# Substitutions in a minibinder against a Mucilaginibacter FG-GAP repeat protein

The target is an FG-GAP repeat-containing protein from Mucilaginibacter.

Target sequence: MKKLLILFALLITVNSTFAQSKKVVATKLRPFIPKDYSVLAYETGDLNQDTYPDIVLALKNNHETDSDQTARPLLILFGKKGGGLSLYARNDSAVLCKGCGGAFGDPFEGITIKGRYFSLEYYGGSRYRWNRITTFKYDPVKKDFILHRDAGASYDDVQEDKKYTKDVYHKTAFGKQRFVKYKYDTD

Starting binder sequence: DDDEESMAFFNYAMGKSILRRMRAELKKDPNDAELRAAYEELLAMVETGEGLTYEALREFSKAV

Co-folded model of the target and the binder:
């Protein structure tokens, strides 16, 4: 009885904390969401290691379709003392479009943050399936996000012996290309 | 050092990506006990970092 009540109380507390955190984040993001846009995804972390939570926010146009390449803005928002956010960087060409994934639909999977790194993750194709992970790293000396890696894999999904092909994008730009100038579809 | 940190992040992100795909497949087929066991194993590896190698991730990716 007593142990079961403690476990139930802990579960309720955890759920309430998660709900409040999502609601607080949603409120903080509202000023950064233009008319006709909505949140595609976001992730939180401490990218510049100043102890204030930062956010990587991907936006989508409410009218985007599978047949066009409507831009998906990506915003890097730095946390500051007092809990507010400031726009640190924006790139309208970093996130693959809804129609960029092939016959199986939107390729976008999510955002990952750990330490000074964040990634954009994709899974798409049709018969030929592919994944892609684009990684940016914060350089605290330059105070800038630099393309760290842009790579994935592809295979023929109908073959029983799935031969993996490594796909590398923008290889010569690794460690050099600034996030704000990165474009997913150009050399 | 920097190469180790970079590889650790890549493996973490790849693991998270595979876990997302596994969850989607388990939603379609909730009774796939083999996939559920693979999901629970990979989740533990991602949460702890133990055994989270590219070779292991390649094997898990074949399930999805």
């Amino acid at each position: 009885m007593k142990k079961l009540l403690i476990l139930f109380a802990l579960l309720i507390t955890v759920n309430s904390t998660f709900a409040q955190s999502k609601k607080v984040v949603a409120t903080k993001l509202r000023p950064f969401i233009p008319k006709d846009y909505s949140v595609l995804a976001y992730e939180t972390g401490d990218l510049n290691q100043d102890t204030y939570p930062d956010i990587v926010l991907a936006l989508k146009n409410n009218h985007e379709t599978d047949s066009d390449q409507t831009a998906r803005p990506l915003l890097i928002l730095f946390g500051k003392k007092g809990g507010g956010l400031s726009l640190y960087a924006r790139n309208d060409s970093a996130v693959l479009c809804k129609g960029c994934g092939g016959a199986f639909g939107d390729p976008f999977e999510g955002i990952t943050i750990k330490g000074r790194y964040f990634s954009l993750e994709y899974y798409g194709g049709s018969r030929y399936r592919w994944n892609r992970i684009t990684t940016f790293k914060y350089d605290p000396v330059k105070k800038d996000f630099i393309l760290h890696r842009d790579a994935g894999a592809s295979y023929d999904d109908v073959q029983e012996d799935k031969k993996y092909t490594k796909d590398v994008y923008h290889k010569t730009a690794f460690g050099k290309q600034r996030f704000v100038k990165y474009k997913y579809d150009t050399d | 050092d920097d190469d180790e940190e970079s590889m650790a992040f890549f493996n973490y992100a790849m693991g998270k990506s595979i876990l997302r795909r596994m969850r989607a497949e388990l939603k379609k087929d909730p009774n796939d006990a083999e996939l559920r066991a693979a999901y629970e194993e990979l989740l533990a590896m991602v949460e702890t970092g133990e055994g989270l190698t590219y070779e292991a991730l390649r094997e898990f990716s074949k399930a999805v």

Every structure here is predicted, and every binding outcome is inferred from those models rather than measured.

## S6E

Ser6, on the binder's first helix, hydrogen-bonds to target His148 and rests against it. The modeled complex suggests that glutamate here loosens binding relative to the starting design, which remains the baseline. Glu6 still touches His148 and forms a salt bridge with target Arg149, but that pairing apparently does not make up for the lost hydrogen bond.

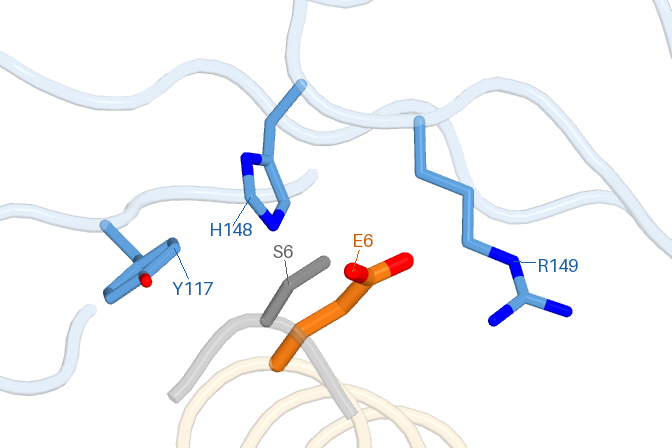
S6E beside target Tyr117, His148 and Arg149, with the old side chain gray, the new one orange and target residues blue. Here and below, any dashes link polar atoms that lie close in one sampled model; only those that persist from model to model count as bonds in the text.

## A13E

Binder Ala13, further along helix 1, lies against target Thr112 and Ile133. For predicted binding, glutamate here is strongly detrimental. The binder adopts another pose, with Glu13 against target Asn131 and near target Glu121. Both the added bulk and the neighboring negative charges probably count against it.

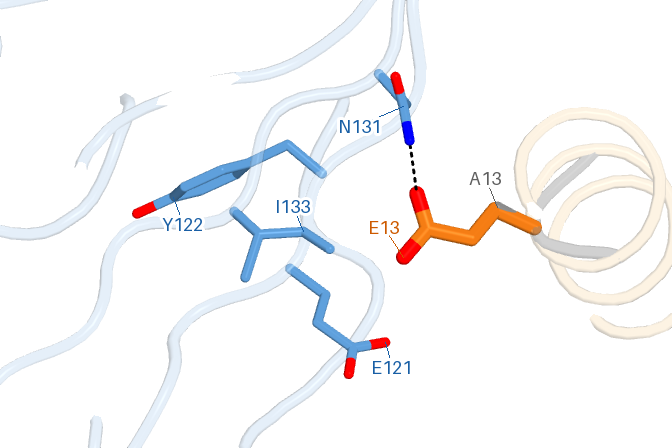
A13E with target Glu121, Tyr122, Asn131 and Ile133, the old binder overlaid on the new pose.

## F10L/S61Q

This design replaces binder Phe10, which leans on target Arg149, and Ser61, a helix 3 residue with no consistent partner. It is predicted to bind better and becomes the baseline.

Leu10 keeps the Arg149 contact and adds target Ile133, Ala151 and Tyr169, while Gln61 only grazes target Asn131 and Tyr164. Binder Glu5 and Ser6 gain hydrogen bonds to target Tyr117 and Arg149, respectively, and binder Met14 meets Ile133. A branched aliphatic side chain may seat the helix better than a ring, though neither substitution is tested alone.

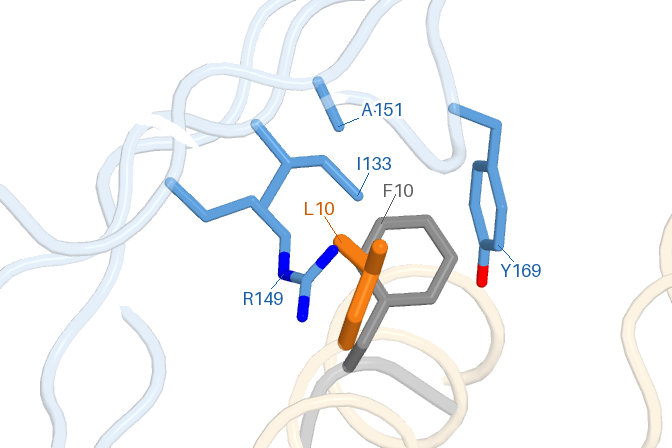
F10L among target Ile133, Arg149, Ala151 and Tyr169.

## E5W/L10V

Binder Glu5 lies against target Tyr117 and hydrogen-bonds to it, and Leu10 covers the patch around target Ile133 and Arg149. The model suggests that tryptophan and valine in their places loosen binding greatly. Trp5 contacts target Lys114 and Tyr117 without the hydrogen bond, and the shorter Val10 scarcely reaches target Ile133, Thr135 and Arg149. Either loss could be responsible, and a new contact between binder Gln61 and target Tyr123 does not compensate.

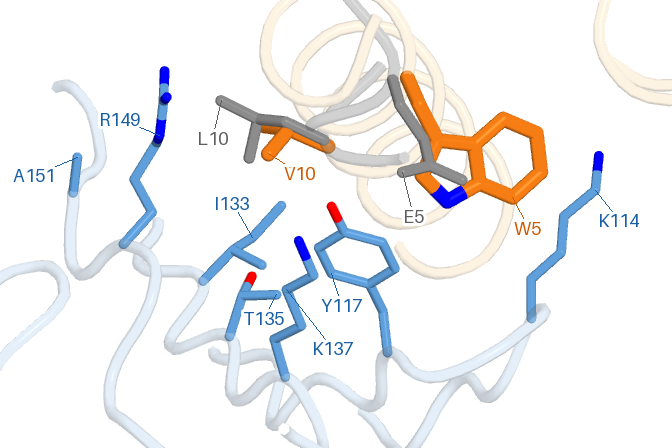
E5W/L10V with target Lys114, Tyr117, Ile133, Thr135, Lys137, Arg149 and Ala151.

## F9Y

Binder Phe9 sits on the target's strands among Thr112, Ile113, Lys114, Tyr117, Phe118, Ser119 and Thr135. Tyrosine here is beneficial for predicted binding and is carried forward. The ring keeps nearly all its neighbors, and Tyr9 adds hydrogen bonds to the backbone of Thr112 and Ser119 and to the Ser119 side chain. The site seems to suit a ring with a polar tip, enough to outweigh some contacts lost at binder Ser6 and Leu10.

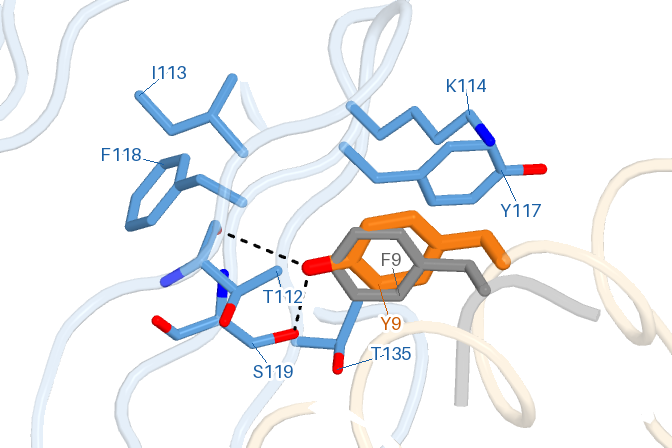
F9Y among target Thr112, Ile113, Lys114, Tyr117, Phe118, Ser119 and Thr135.

## Y9L/R21L

Leucine replaces both binder Tyr9, with its hydrogen bonds to target Thr112 and Ser119, and Arg21, which pairs with target Glu109 and lies on Tyr123. Versus the baseline, this design is expected to bind far worse. The pose changes, leaving Leu9 brushing target Asn131 and Leu21 on target Phe104. Losing the ring probably unseats the helix, although the missing salt bridge may contribute.

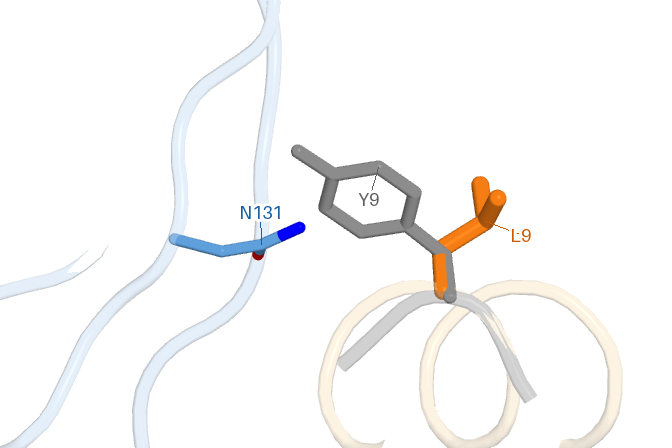
Y9L near target Asn131, the old binder overlaid on the new pose.

## D3S/A13F

Binder Asp3 has no stable target contact, while Ala13 lightly touches target Thr112, Ser119, Glu121 and Ile133. The modeled complex suggests that serine and phenylalanine here weaken binding sharply. Ser3 remains unengaged. Phe13 takes up much of the surface Tyr9 uses, including target Lys114, Tyr117 and Thr135. Tyr9 loses its hydrogen bond to the Thr112 backbone, and binder Glu5 its salt bridge to target Arg116. The two rings appear to compete for one site.

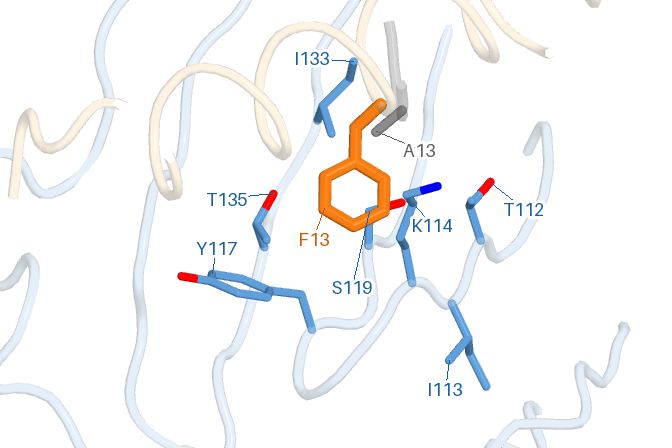
A13F with target Thr112, Ile113, Lys114, Tyr117, Ser119, Ile133 and Thr135.

## D2E/S17A

In the baseline, binder Asp2 has no lasting partner, and Ser17 hydrogen-bonds to target Glu109 and touches Glu121. The pair of substitutions is beneficial for computed binding, and both join the baseline.

Glu2 forms a salt bridge with target Lys137, as Asp2 does in the starting design. Ala17 fits against target Glu121 and Ile133, and binder Arg21 picks up target Phe104. Longer reach at position 2 could explain the gain, as could a small, helix-favoring nonpolar residue at 17.

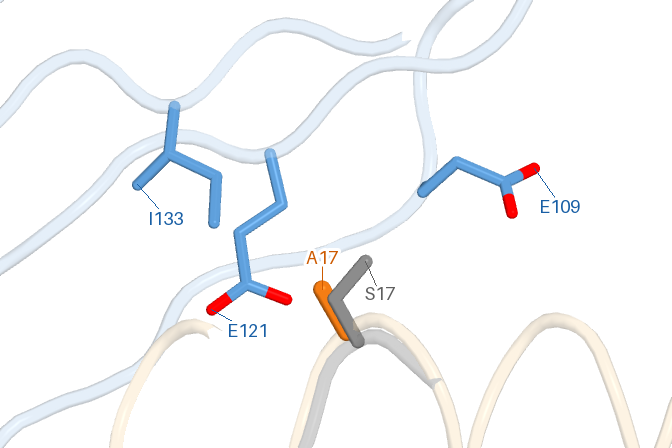
S17A beside target Glu109, Glu121 and Ile133.

## R21M/Q61N

Binder Arg21 now spans target Phe104 and Tyr123 while pairing with Glu109, and Gln61 meets target Tyr164 through packing and a backbone hydrogen bond. With methionine and asparagine in their places, the design is predicted to bind worse than the baseline. Met21 retains only Tyr123, and Asn61 hardly reaches Tyr164. Binder Val64 also loses its backbone hydrogen bonds to target Tyr123 and Lys162. The cost may come from the missing charge, the looser C-terminus, or both.

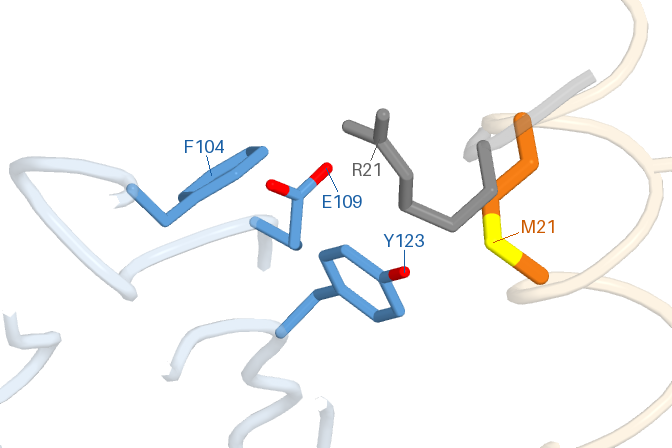
R21M with target Phe104, Glu109 and Tyr123.

## Y9Q

Glutamine replaces binder Tyr9 in its site around target Thr112, Tyr117 and Ser119. The model points to much looser binding. Gln9 finds no steady partner, the pose shifts, and binder Glu5, Leu10 and Gln61 each lose an interaction. Hydrogen-bonding ability alone seems insufficient without a ring to fill the site and position the polar group.

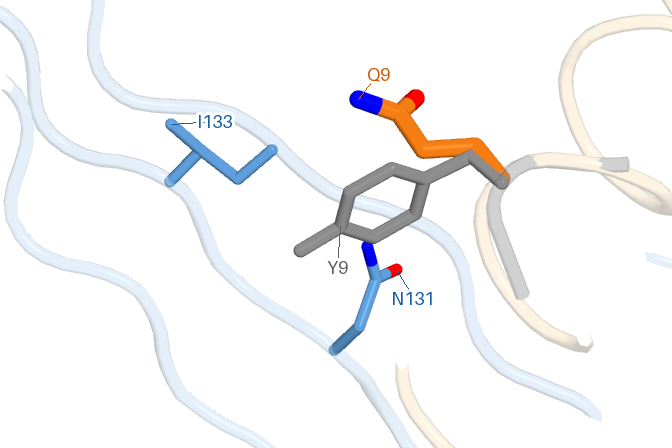
Y9Q with target Asn131 and Ile133, the old binder overlaid on the new pose.

## R58Y

Binder Arg58, on helix 3, makes no persistent target contact in the baseline. As far as predicted binding goes, tyrosine here is neutral, and it is not kept. Tyr58 settles against target Tyr164, but contacts elsewhere lapse, including binder Arg21 with target Phe104 and binder Val64 with target Lys162. The gains and losses plausibly cancel.

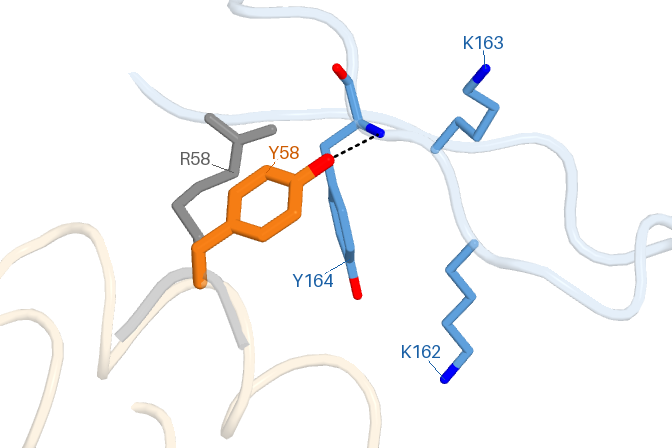
R58Y near target Lys162, Lys163 and Tyr164.

## Y9E

This design puts a carboxylate where binder Tyr9 lies on the target strands and bonds to Thr112 and Ser119. It is computed to bind far worse than the baseline. The binder docks differently, with Glu9 just skimming target Asn131 and Ile133. Glutamate lacks the ring and the hydroxyl donor, and burying its charge there would probably be costly.

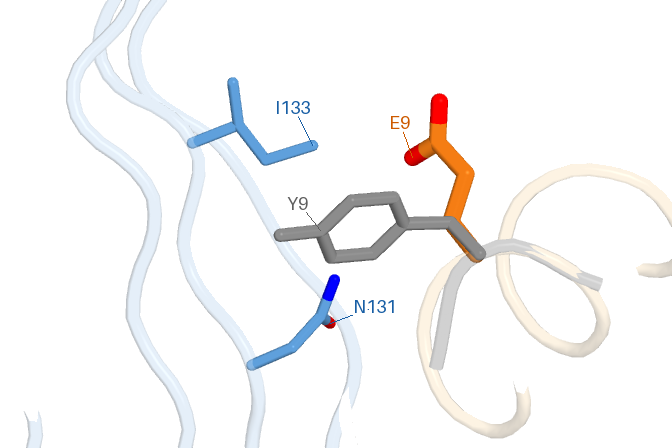
Y9E with target Asn131 and Ile133, the old binder overlaid on the new pose.

## E5D

Binder Glu5 forms salt bridges with target Arg116 and Lys137, besides packing against and hydrogen-bonding to Tyr117. The modeled complex suggests that aspartate leaves binding essentially unchanged, so Glu5 stays. The shorter Asp5 keeps only the Tyr117 hydrogen bond, which implies that these salt bridges add little.

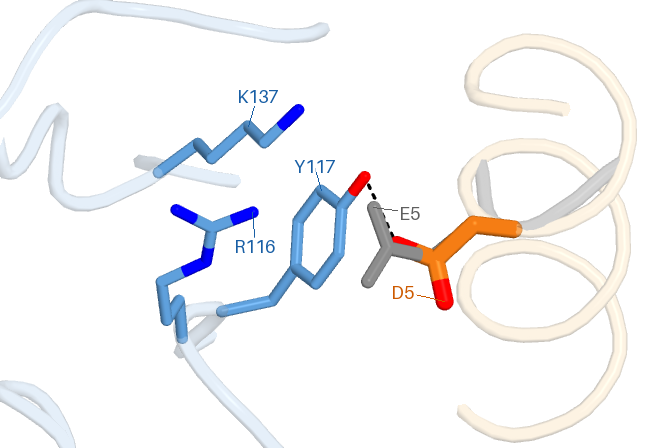
E5D beside target Arg116, Tyr117 and Lys137.

## Y12Q/R21V

Binder Tyr12 covers target Thr112 and Lys114, while Arg21 engages target Phe104, Glu109 and Tyr123. Changing them to glutamine and valine is highly detrimental to predicted binding. No reliable pose emerges, so there are no new contacts to interpret. Removing support at two points along the helix is a plausible cause, but their shares cannot be separated.

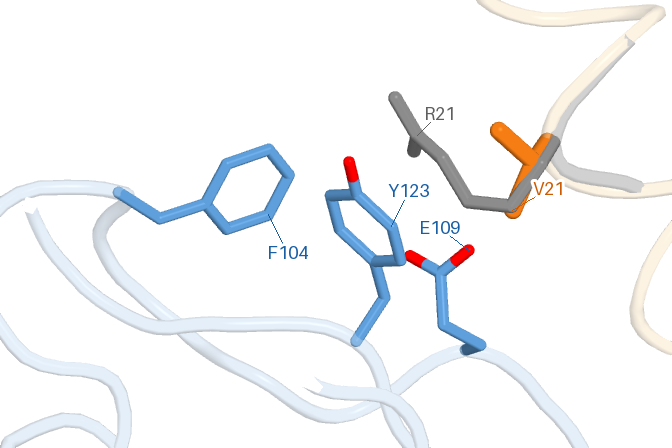
R21V with target Phe104, Glu109 and Tyr123, the variant overlaid on the earlier design's pose.

## Y9W

Tryptophan brings a larger ring system to the spot where binder Tyr9 bonds to target Thr112 and Ser119. The prediction is for much looser binding. The binder cannot be placed with confidence, so contacts offer no explanation. The indole may be too wide for the site, and it cannot reproduce the geometry of the tyrosine hydroxyl.

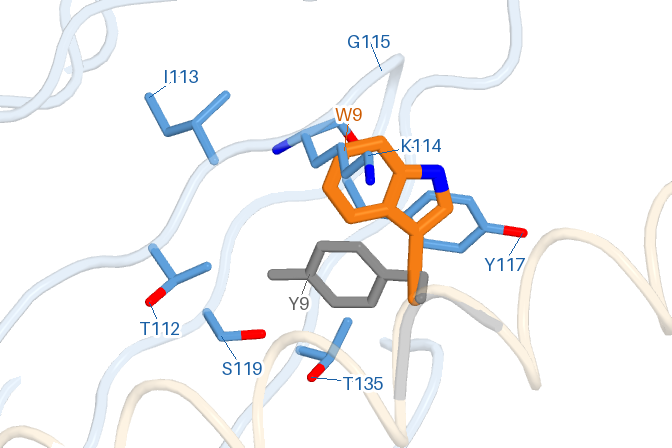
Y9W with target Thr112, Lys114, Tyr117, Ser119 and Thr135, the variant overlaid on the earlier design's pose.

## Y9W/A13S

The same replacement of binder Tyr9 now comes with serine at Ala13, whose methyl lightly contacts target Thr112, Ser119, Glu121 and Ile133. Versus the baseline, this design is modeled to bind far worse. In a different pose, Trp9 lies on Ile133 and makes a backbone hydrogen bond with target Asn131, while Ser13 hydrogen-bonds to Asn131 and touches target Tyr123. These contacts apparently cannot replace those of tyrosine.

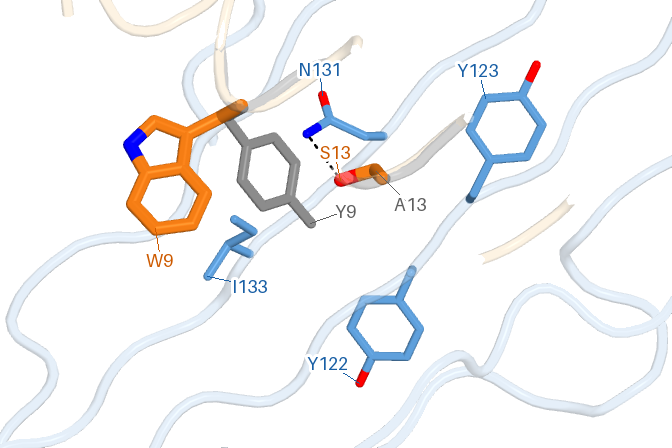
Y9W/A13S with target Tyr122, Tyr123, Asn131 and Ile133, the old binder overlaid on the new pose.

## The final design: D2E/F9Y/F10L/S17A/S61Q

The best design has a confidently modeled interface and is predicted to bind far better than the starting one.

Final binder sequence: DEDEESMAYLNYAMGKAILRRMRAELKKDPNDAELRAAYEELLAMVETGEGLTYEALREFQKAV

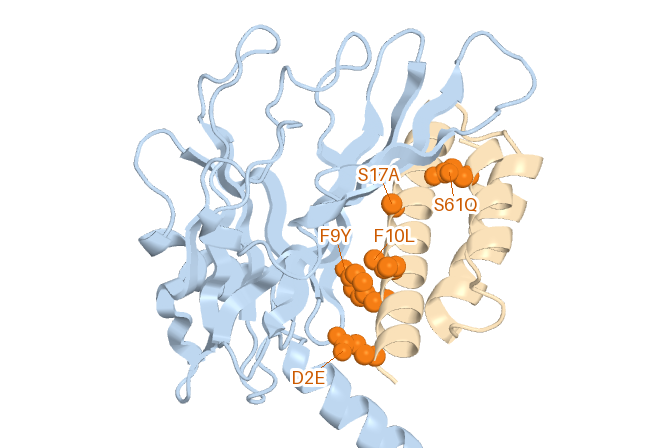
The final complex, with the target pale blue, the binder pale orange and side chains that differ from the start as orange spheres.

## What this target wants

The predictions favor a binder that lays helix 1 on the target's strands, anchored by tyrosine at position 9. Its ring fills the site around target Lys114, Tyr117 and Thr135, and its hydroxyl can bond to Thr112 and Ser119. Phenylalanine serves less well, and every design with leucine, glutamine, glutamate or tryptophan there fares far worse.

Around that anchor, the models prefer alanine at binder position 13, where acidic and bulky side chains are best avoided. Leu10 and Ala17 suit the neighboring surface, though each arrives with a second substitution. Ser6, bonded to target His148, is preferred over glutamate.

Binder Arg20 and Arg21 complement target Glu121 and Glu109, and Tyr12 covers target Thr112 and Lys114. All three look worth keeping, although Arg20 is never varied and the others change only in pairs of substitutions.

The edges appear more forgiving. Either acidic residue serves at binder position 5, each retaining the hydrogen bond to target Tyr117, and position 58 accepts arginine or tyrosine. Binder Glu2, Gln61 and Val64 add peripheral contacts of uncertain individual value. Above all, the predictions favor substitutions that leave Tyr9 seated and the helix in its pose.